Mutating a minibinder against phage tail assembly chaperone G

A tyrosine near the end of a helix marks the binding site on the target, phage tail assembly chaperone G from Lactobacillales (possibly one domain of it). The site also takes in a second helix and a lysine-rich tail.

Target sequence: MAISISFKVDGKMNTFKKDDIYFSDNIRAVKHTIVQSKFYNSDDPTPEKYEEMQDDFCEMIADIFNNEFSADQFKRGLSLSSHKKAEEIFTLALGGKVKKDEKEKK

Starting binder, 85 residues: SPDREFVEKQLSPGTQKEIRSFLDSLEKEMKKDPQYSNQLIVVKVFKEEFQKIVDKRDSRSPEHLALAIKSFLKILERLASVLEN

This is the structural model for those sequences.
Amino acid sequence: MAISISFKVDGKMNTFKKDDIYFSDNIRAVKHTIVQSKFYNSDDPTPEKYEEMQDDFCEMIADIFNNEFSADQFKRGLSLSSHKKAEEIFTLALGGKVKKDEKEKK
Amino acid sequence: SPDREFVEKQLSPGTQKEIRSFLDSLEKEMKKDPQYSNQLIVVKVFKEEFQKIVDKRDSRSPEHLALAIKSFLKILERLASVLEN
């Protein structure tokens, strides 16, 4: 399944592409779900732990795209309006499905 | 408060039963095929994580509980989509 993501690098929009979701991407996404869950269920949710959890999300996206960009480049360049695309990639990497604008069949 | 209302709805006995039943169903289906072995780990962890949310309902703020429940439900939705065609 081909995926892509676009964000600013040094002030210019870049588009990064990947030809498919691989087994290693699935493992990486599973790891992030556990990281995320541990943060939200933590007895001591500090701003530092929140940032660590979000940094792991950005690392996951970078890993999925074979580190063609760093987590920090992605973190700094992704617009809030484009965050939905990153969430969709997370779902796809977990082996899930993303709903289309229109249904294939009723 | 909106957070308290949300938490009371999501942690009502009926809703808790629905969530646990759904997690049990996901686990049962994912055990049938080794292709889901990684996602099965998440389902097992999430059964424990849900129990932690329920156990802490009187000791955590409604804001904290609401965020935990929202995060949990979002990942549960993703897991459910793994089994869709």

That tyrosine, target Y40, initially lies against L67, A68 and S71 of the binder, whose helices 3 and 4 supply most of the interface. Structures and binding changes are computed, not measured, with each outcome reflecting how a model rates the interface. Every mutation is made in the binder, on the best design so far, called the current lead.

1. Binder V42 in helix 3 rests on target V30, while S71 in helix 4 hydrogen-bonds to target Q36 and lies against Y40. What follows from V to L at position 42 together with S to G at position 71? Prediction: The pair is computed to be favorable and becomes the current lead. L42 reaches target V30, T33, I34 and L94, whereas G71 only grazes Y40. Leucine probably fills a largely hydrophobic patch more completely, though neither mutation is tested alone.

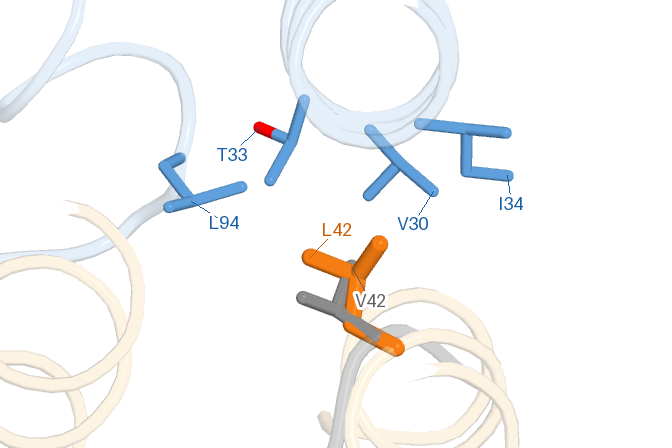
V to L at position 42, with the old side chain gray, the new one orange, and target V30, T33, I34 and L94 blue. In every panel, a dashed line is a polar contact in that particular model; only those that persist from model to model count as bonds in the text.

2. At the end of helix 4, V82 sits against target G95. How does V to N at position 82 fare? Prediction: There is a large predicted loss, so valine stays. N82 still meets target G95 and adds a hydrogen bond to the L94 backbone, while binder I75 loses contact with target Y40. The new bond may not repay the cost of removing water from an amide.

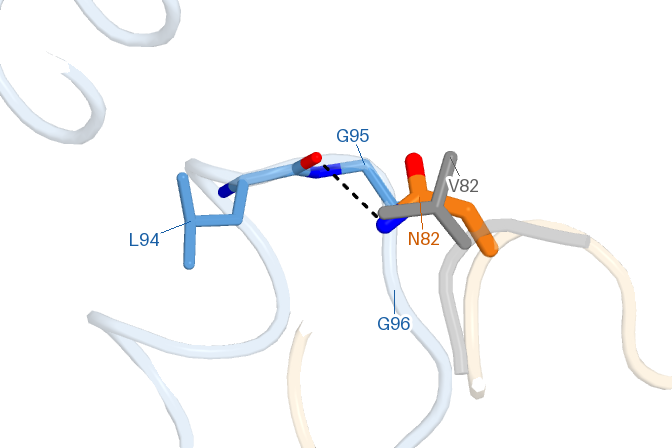
V to N at position 82, beside target L94, G95 and G96.

3. In the current lead, I75 of helix 4 touches target Q36, S37 and Y40. What is the effect of I to M at position 75? Prediction: The predicted effect is positive, and M75 is carried forward. It touches only target Q36 and S37, and binder K56 loses its salt bridge to target D43, so the contacts do not explain the gain. A side chain without isoleucine's branch next to the backbone may suit this helix better.

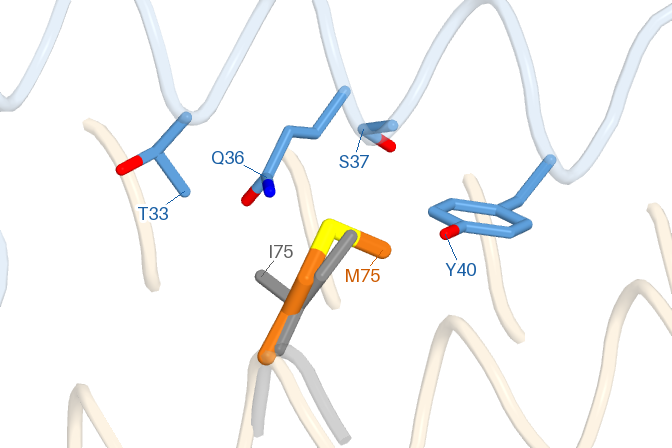
I to M at position 75, with target T33, Q36, S37 and Y40.

4. A68 in helix 4 now just brushes target Y40 and N41. What does A to K at position 68 do? Prediction: The design is strongly disfavored by the calculation and is set aside. K68 hydrogen-bonds to the backbone of target Y40, N41 and S42, but binder E49 and K52 lose contacts with target N41. The long side chain seems to disturb an existing arrangement in making its own bonds.

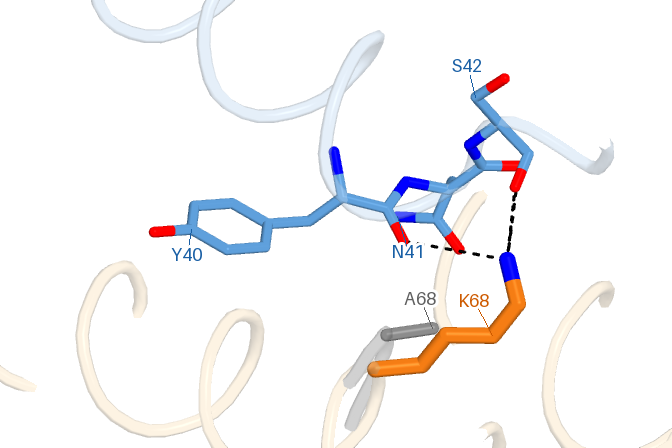
A to K at position 68, near target Y40, N41 and S42.

5. E84, in the binder's terminal loop, forms a salt bridge with target K99. Does E to D at position 84 change anything? Prediction: The computed effect is neutral, and E84 remains. The shorter aspartate lies against target K97 without the bridge, suggesting that this charge pair is replaceable.

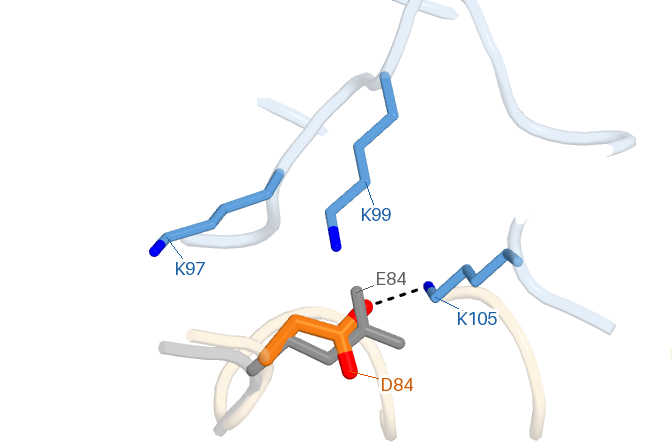
E to D at position 84, with target K97, K99 and K105.

6. Binder M75 contacts target Q36 and S37. How does M to L at position 75 compare? Prediction: The calculation rates the two about equally, so methionine is kept. L75 touches target Q36, S37 and Y40, as isoleucine does. Leucine and methionine both lack a branch next to the backbone, which fits the idea that shape or helix preference matters here.

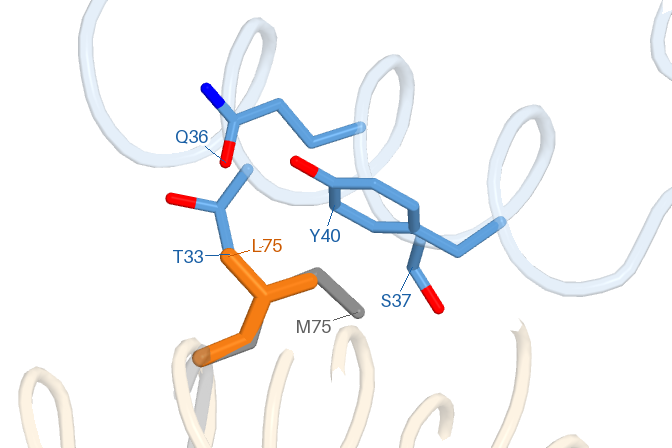
M to L at position 75, among target T33, Q36, S37 and Y40.

7. Q10 in helix 1 has no lasting contact with the target. What comes of Q to A at position 10? Prediction: Predicted binding is essentially unchanged, and the current lead stands. Alanine makes no persistent contact either, as expected of a position outside the interface.

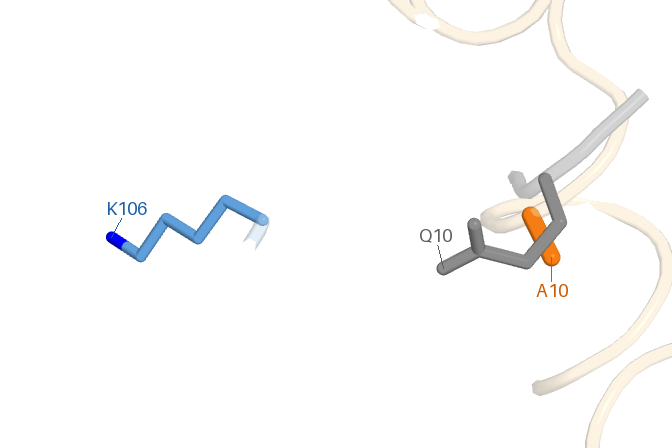
Q to A at position 10, shown with target K106.

8. R78 in helix 4 lies across target F90, T91 and L94, hydrogen-bonds to T91 and forms a salt bridge with E87. What happens with R to M at position 78? Prediction: The mutation is predicted to destabilize the complex and is dropped. Methionine preserves the packing but makes neither polar interaction, so at least one of those probably contributes.

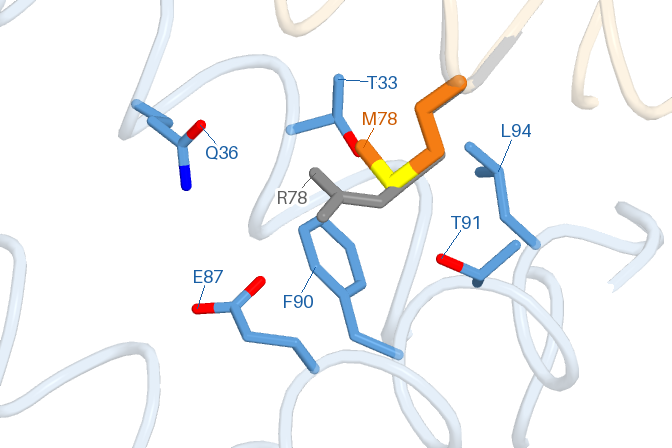
R to M at position 78, with target residues including E87, F90, T91 and L94.

9. F46 in helix 3 leans on target T33, and S81 in helix 4 hydrogen-bonds to the backbone of target K97. What results from F to R at position 46 plus S to V at position 81? Prediction: The pair is computed to be highly unfavorable, and neither mutation is kept. The binder cannot be placed reliably, so its new contacts are unknown. Burying a charge or losing the serine hydroxyl could each be responsible.

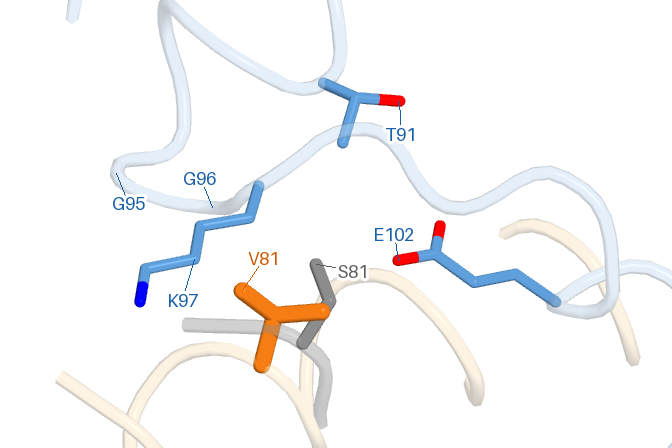
S to V at position 81, near target T91, G95, G96 and K97.

10. In helix 3, K44 makes no regular target contact, while E49 hydrogen-bonds to target N41. How do K to P at position 44 and E to Q at position 49 fare together? Prediction: They are predicted to stabilize the complex, and both enter the current lead. Q49 hydrogen-bonds to target S37 and rests against S37 and N41, while P44 stays off the interface. Binder K52 gains a salt bridge to target D43, although binder R60 loses its hydrogen bonds to target N41. A neutral amide may suit this uncharged polar patch, but proline, which often bends helices, could also contribute.

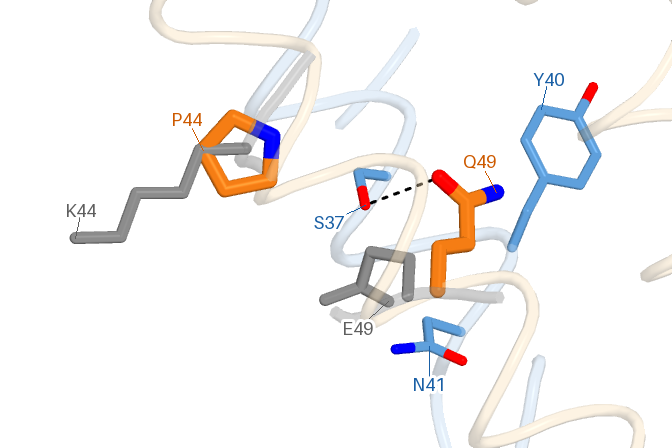
E to Q at position 49 and K to P at position 44, with target S37, Y40 and N41.

11. E18 in helix 2 grazes target K106, and E77 in helix 4 grazes target E102, K103 and K105. What is the effect of E to A at both positions 18 and 77? Prediction: Neither a gain nor a loss is computed, and both glutamates stay. The alanines have no stable target contacts, and the glancing ones they replace apparently count for little.

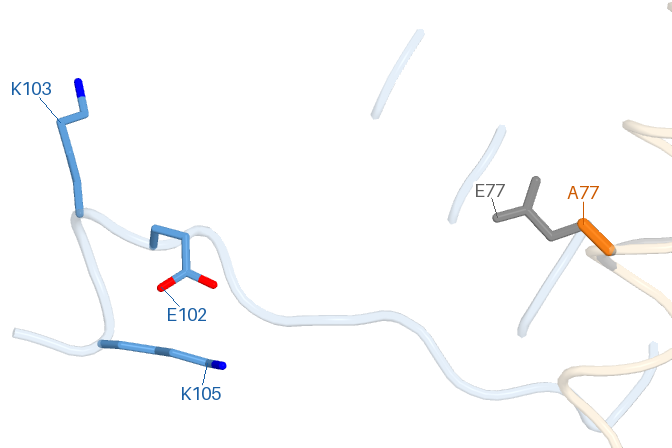
E to A at position 77, beside target E102, K103 and K105.

12. L73 in helix 4 lightly touches target K105 and K106, and binder E77 skims the same tail. What about L to E at position 73 with E to W at position 77? Prediction: The design is computed to be level with the current lead and is not adopted. E73 only brushes target K106, and W77 target E102. Neither added charge nor bulk seems to find a firm partner.

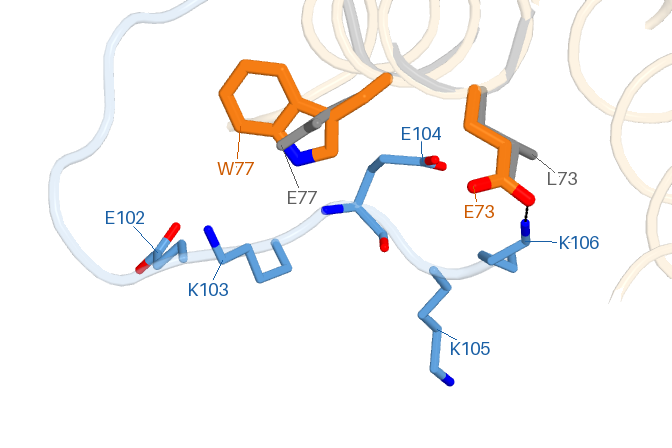
L to E at position 73 and E to W at position 77, along target E102 through K106.

13. E48 in helix 3 has marginal contact with target N41, as binder E77 does with the target's tail. What follows from E to R at position 48 and E to Q at position 77? Prediction: The predicted effect is negligible, leaving the current lead in place. R48 remains at the fringe of target N41, and Q77 has no consistent contact. Charge appears unimportant at these positions.

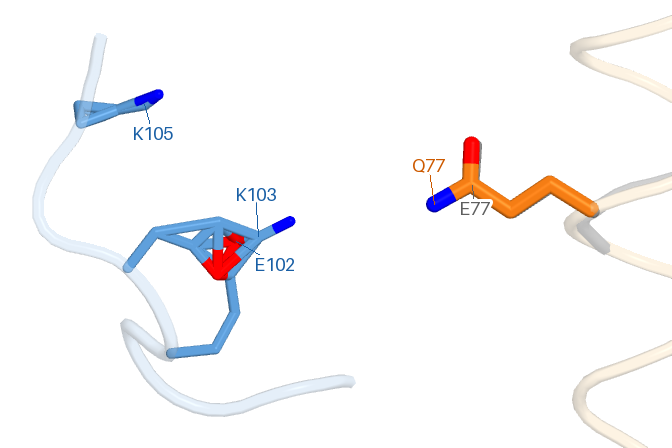
E to Q at position 77, with target E102, K103 and K105.

14. L76 in helix 4 makes only slight contact with target K105 and K106. How does L to D at position 76 turn out? Prediction: The predicted effect is strongly negative, and leucine is retained. No dependable binding arrangement emerges. Such faint contacts hardly explain the loss; more likely, L76 supports the binder's own hydrophobic core, where aspartate would be costly.

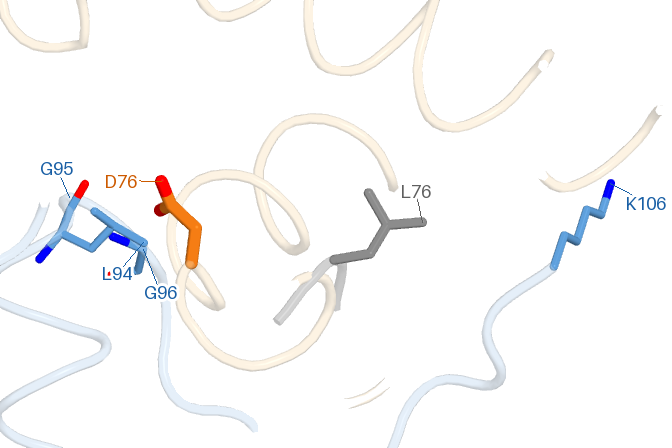
L to D at position 76, laid onto the current lead's pose, with target L94, G95, G96 and K106.

15. Binder Q49 engages target S37 and N41, while K52, also in helix 3, bonds to the target N41 backbone and pairs with D43. What do Q to L at position 49 and K to T at position 52 do? Prediction: The calculation shows no real preference, so Q49 and K52 remain. L49 lies against target S37, Y40 and N41, and T52 hydrogen-bonds to target N41. New packing may offset the lost S37 hydrogen bond and D43 salt bridge.

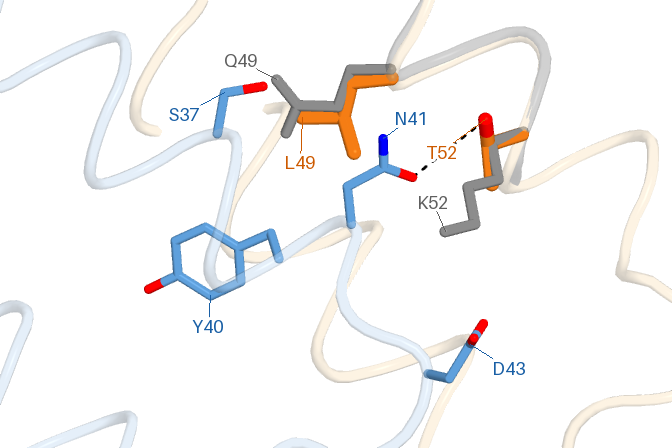
Q to L at position 49 and K to T at position 52, facing target S37, Y40, N41 and D43.

16. Binder K52 and R78 form salt bridges with target D43 and E87, respectively. What results from K to R at position 52 with R to Q at position 78? Prediction: Computed binding holds about steady, and the current lead is unchanged. R52 keeps its bridge. Q78 loses the one to target E87 but retains the packing and the hydrogen bond to target T91. Since methionine lacks that bond and fares worse, it may matter more than the charge, although R52 could be compensating.

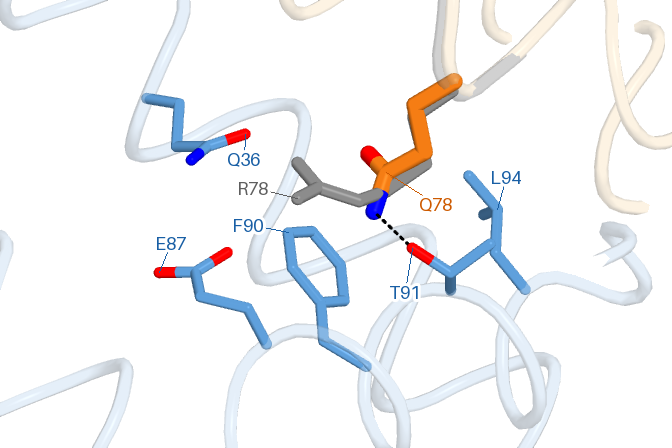
R to Q at position 78, with target Q36, E87, F90, T91 and L94.

17. Binder E84 still pairs with target K99. What is the effect of E to Q at position 84? Prediction: No appreciable change is predicted, and glutamate stays. Q84 rests on target K97 and hydrogen-bonds to it through the backbone. As with aspartate, the salt bridge looks dispensable.

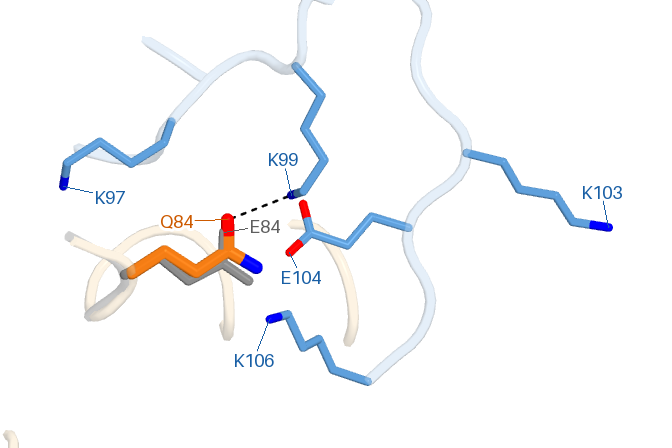
E to Q at position 84, near target residues including K97, K99 and K103.

18. Binder L73 skims target K105 and K106. How does L to Y at position 73 compare? Prediction: The mutation is computed to be neutral and is not carried forward. Tyrosine finds no lasting target contact, again suggesting that this position contributes little.

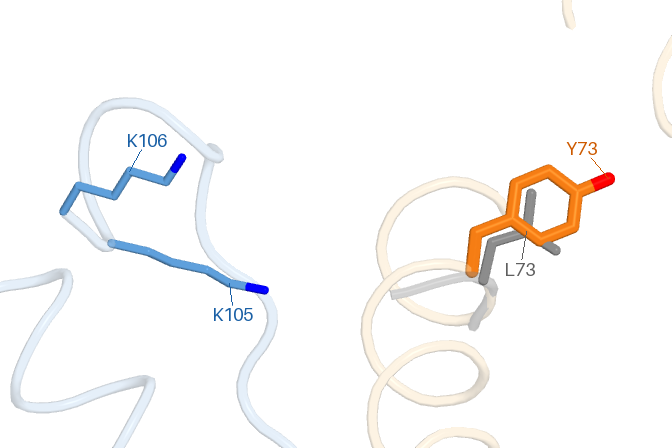
L to Y at position 73, beside target K105 and K106.

The best design overall is design 10, which carries L42, P44, Q49, G71 and M75. It shows a large predicted gain over the start, and its interface is modelled with confidence.

Final sequence: SPDREFVEKQLSPGTQKEIRSFLDSLEKEMKKDPQYSNQLILVPVFKEQFQKIVDKRDSRSPEHLALAIKGFLKMLERLASVLEN

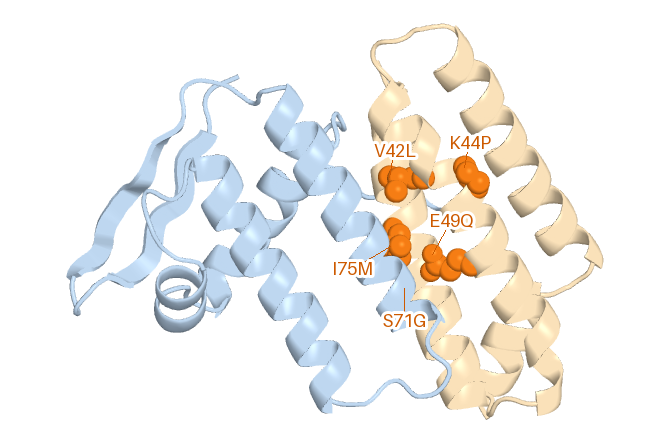
The whole final complex, with the target pale blue, the binder pale orange and side chains that differ from the start as orange spheres.

Along the target helix that bears Y40, the predictions favor hydrophobic binder side chains: leucine at 42 against target V30, T33 and I34, and methionine or leucine at 75 against target Q36, S37 and Y40. Binder F46 and L67 extend that surface. Small residues sit at 68 and 71, though G71 is tested only alongside L42.

Near target S37, N41 and D43, the calculation favors binder Q49, introduced with P44, and K52, but accepts leucine and threonine together there. At 78 it appears to prefer a side chain that both covers target F90 and L94 and hydrogen-bonds to T91, as arginine and glutamine do. Binder positions 10, 18, 48, 73, 77 and 84 tolerate the mutations tried.

The predictions argue against lysine at 68, aspartate at 76, methionine at 78, asparagine at 82, and arginine at 46 combined with valine at 81. They favor preserving close packing over adding hydrogen bonds at its expense.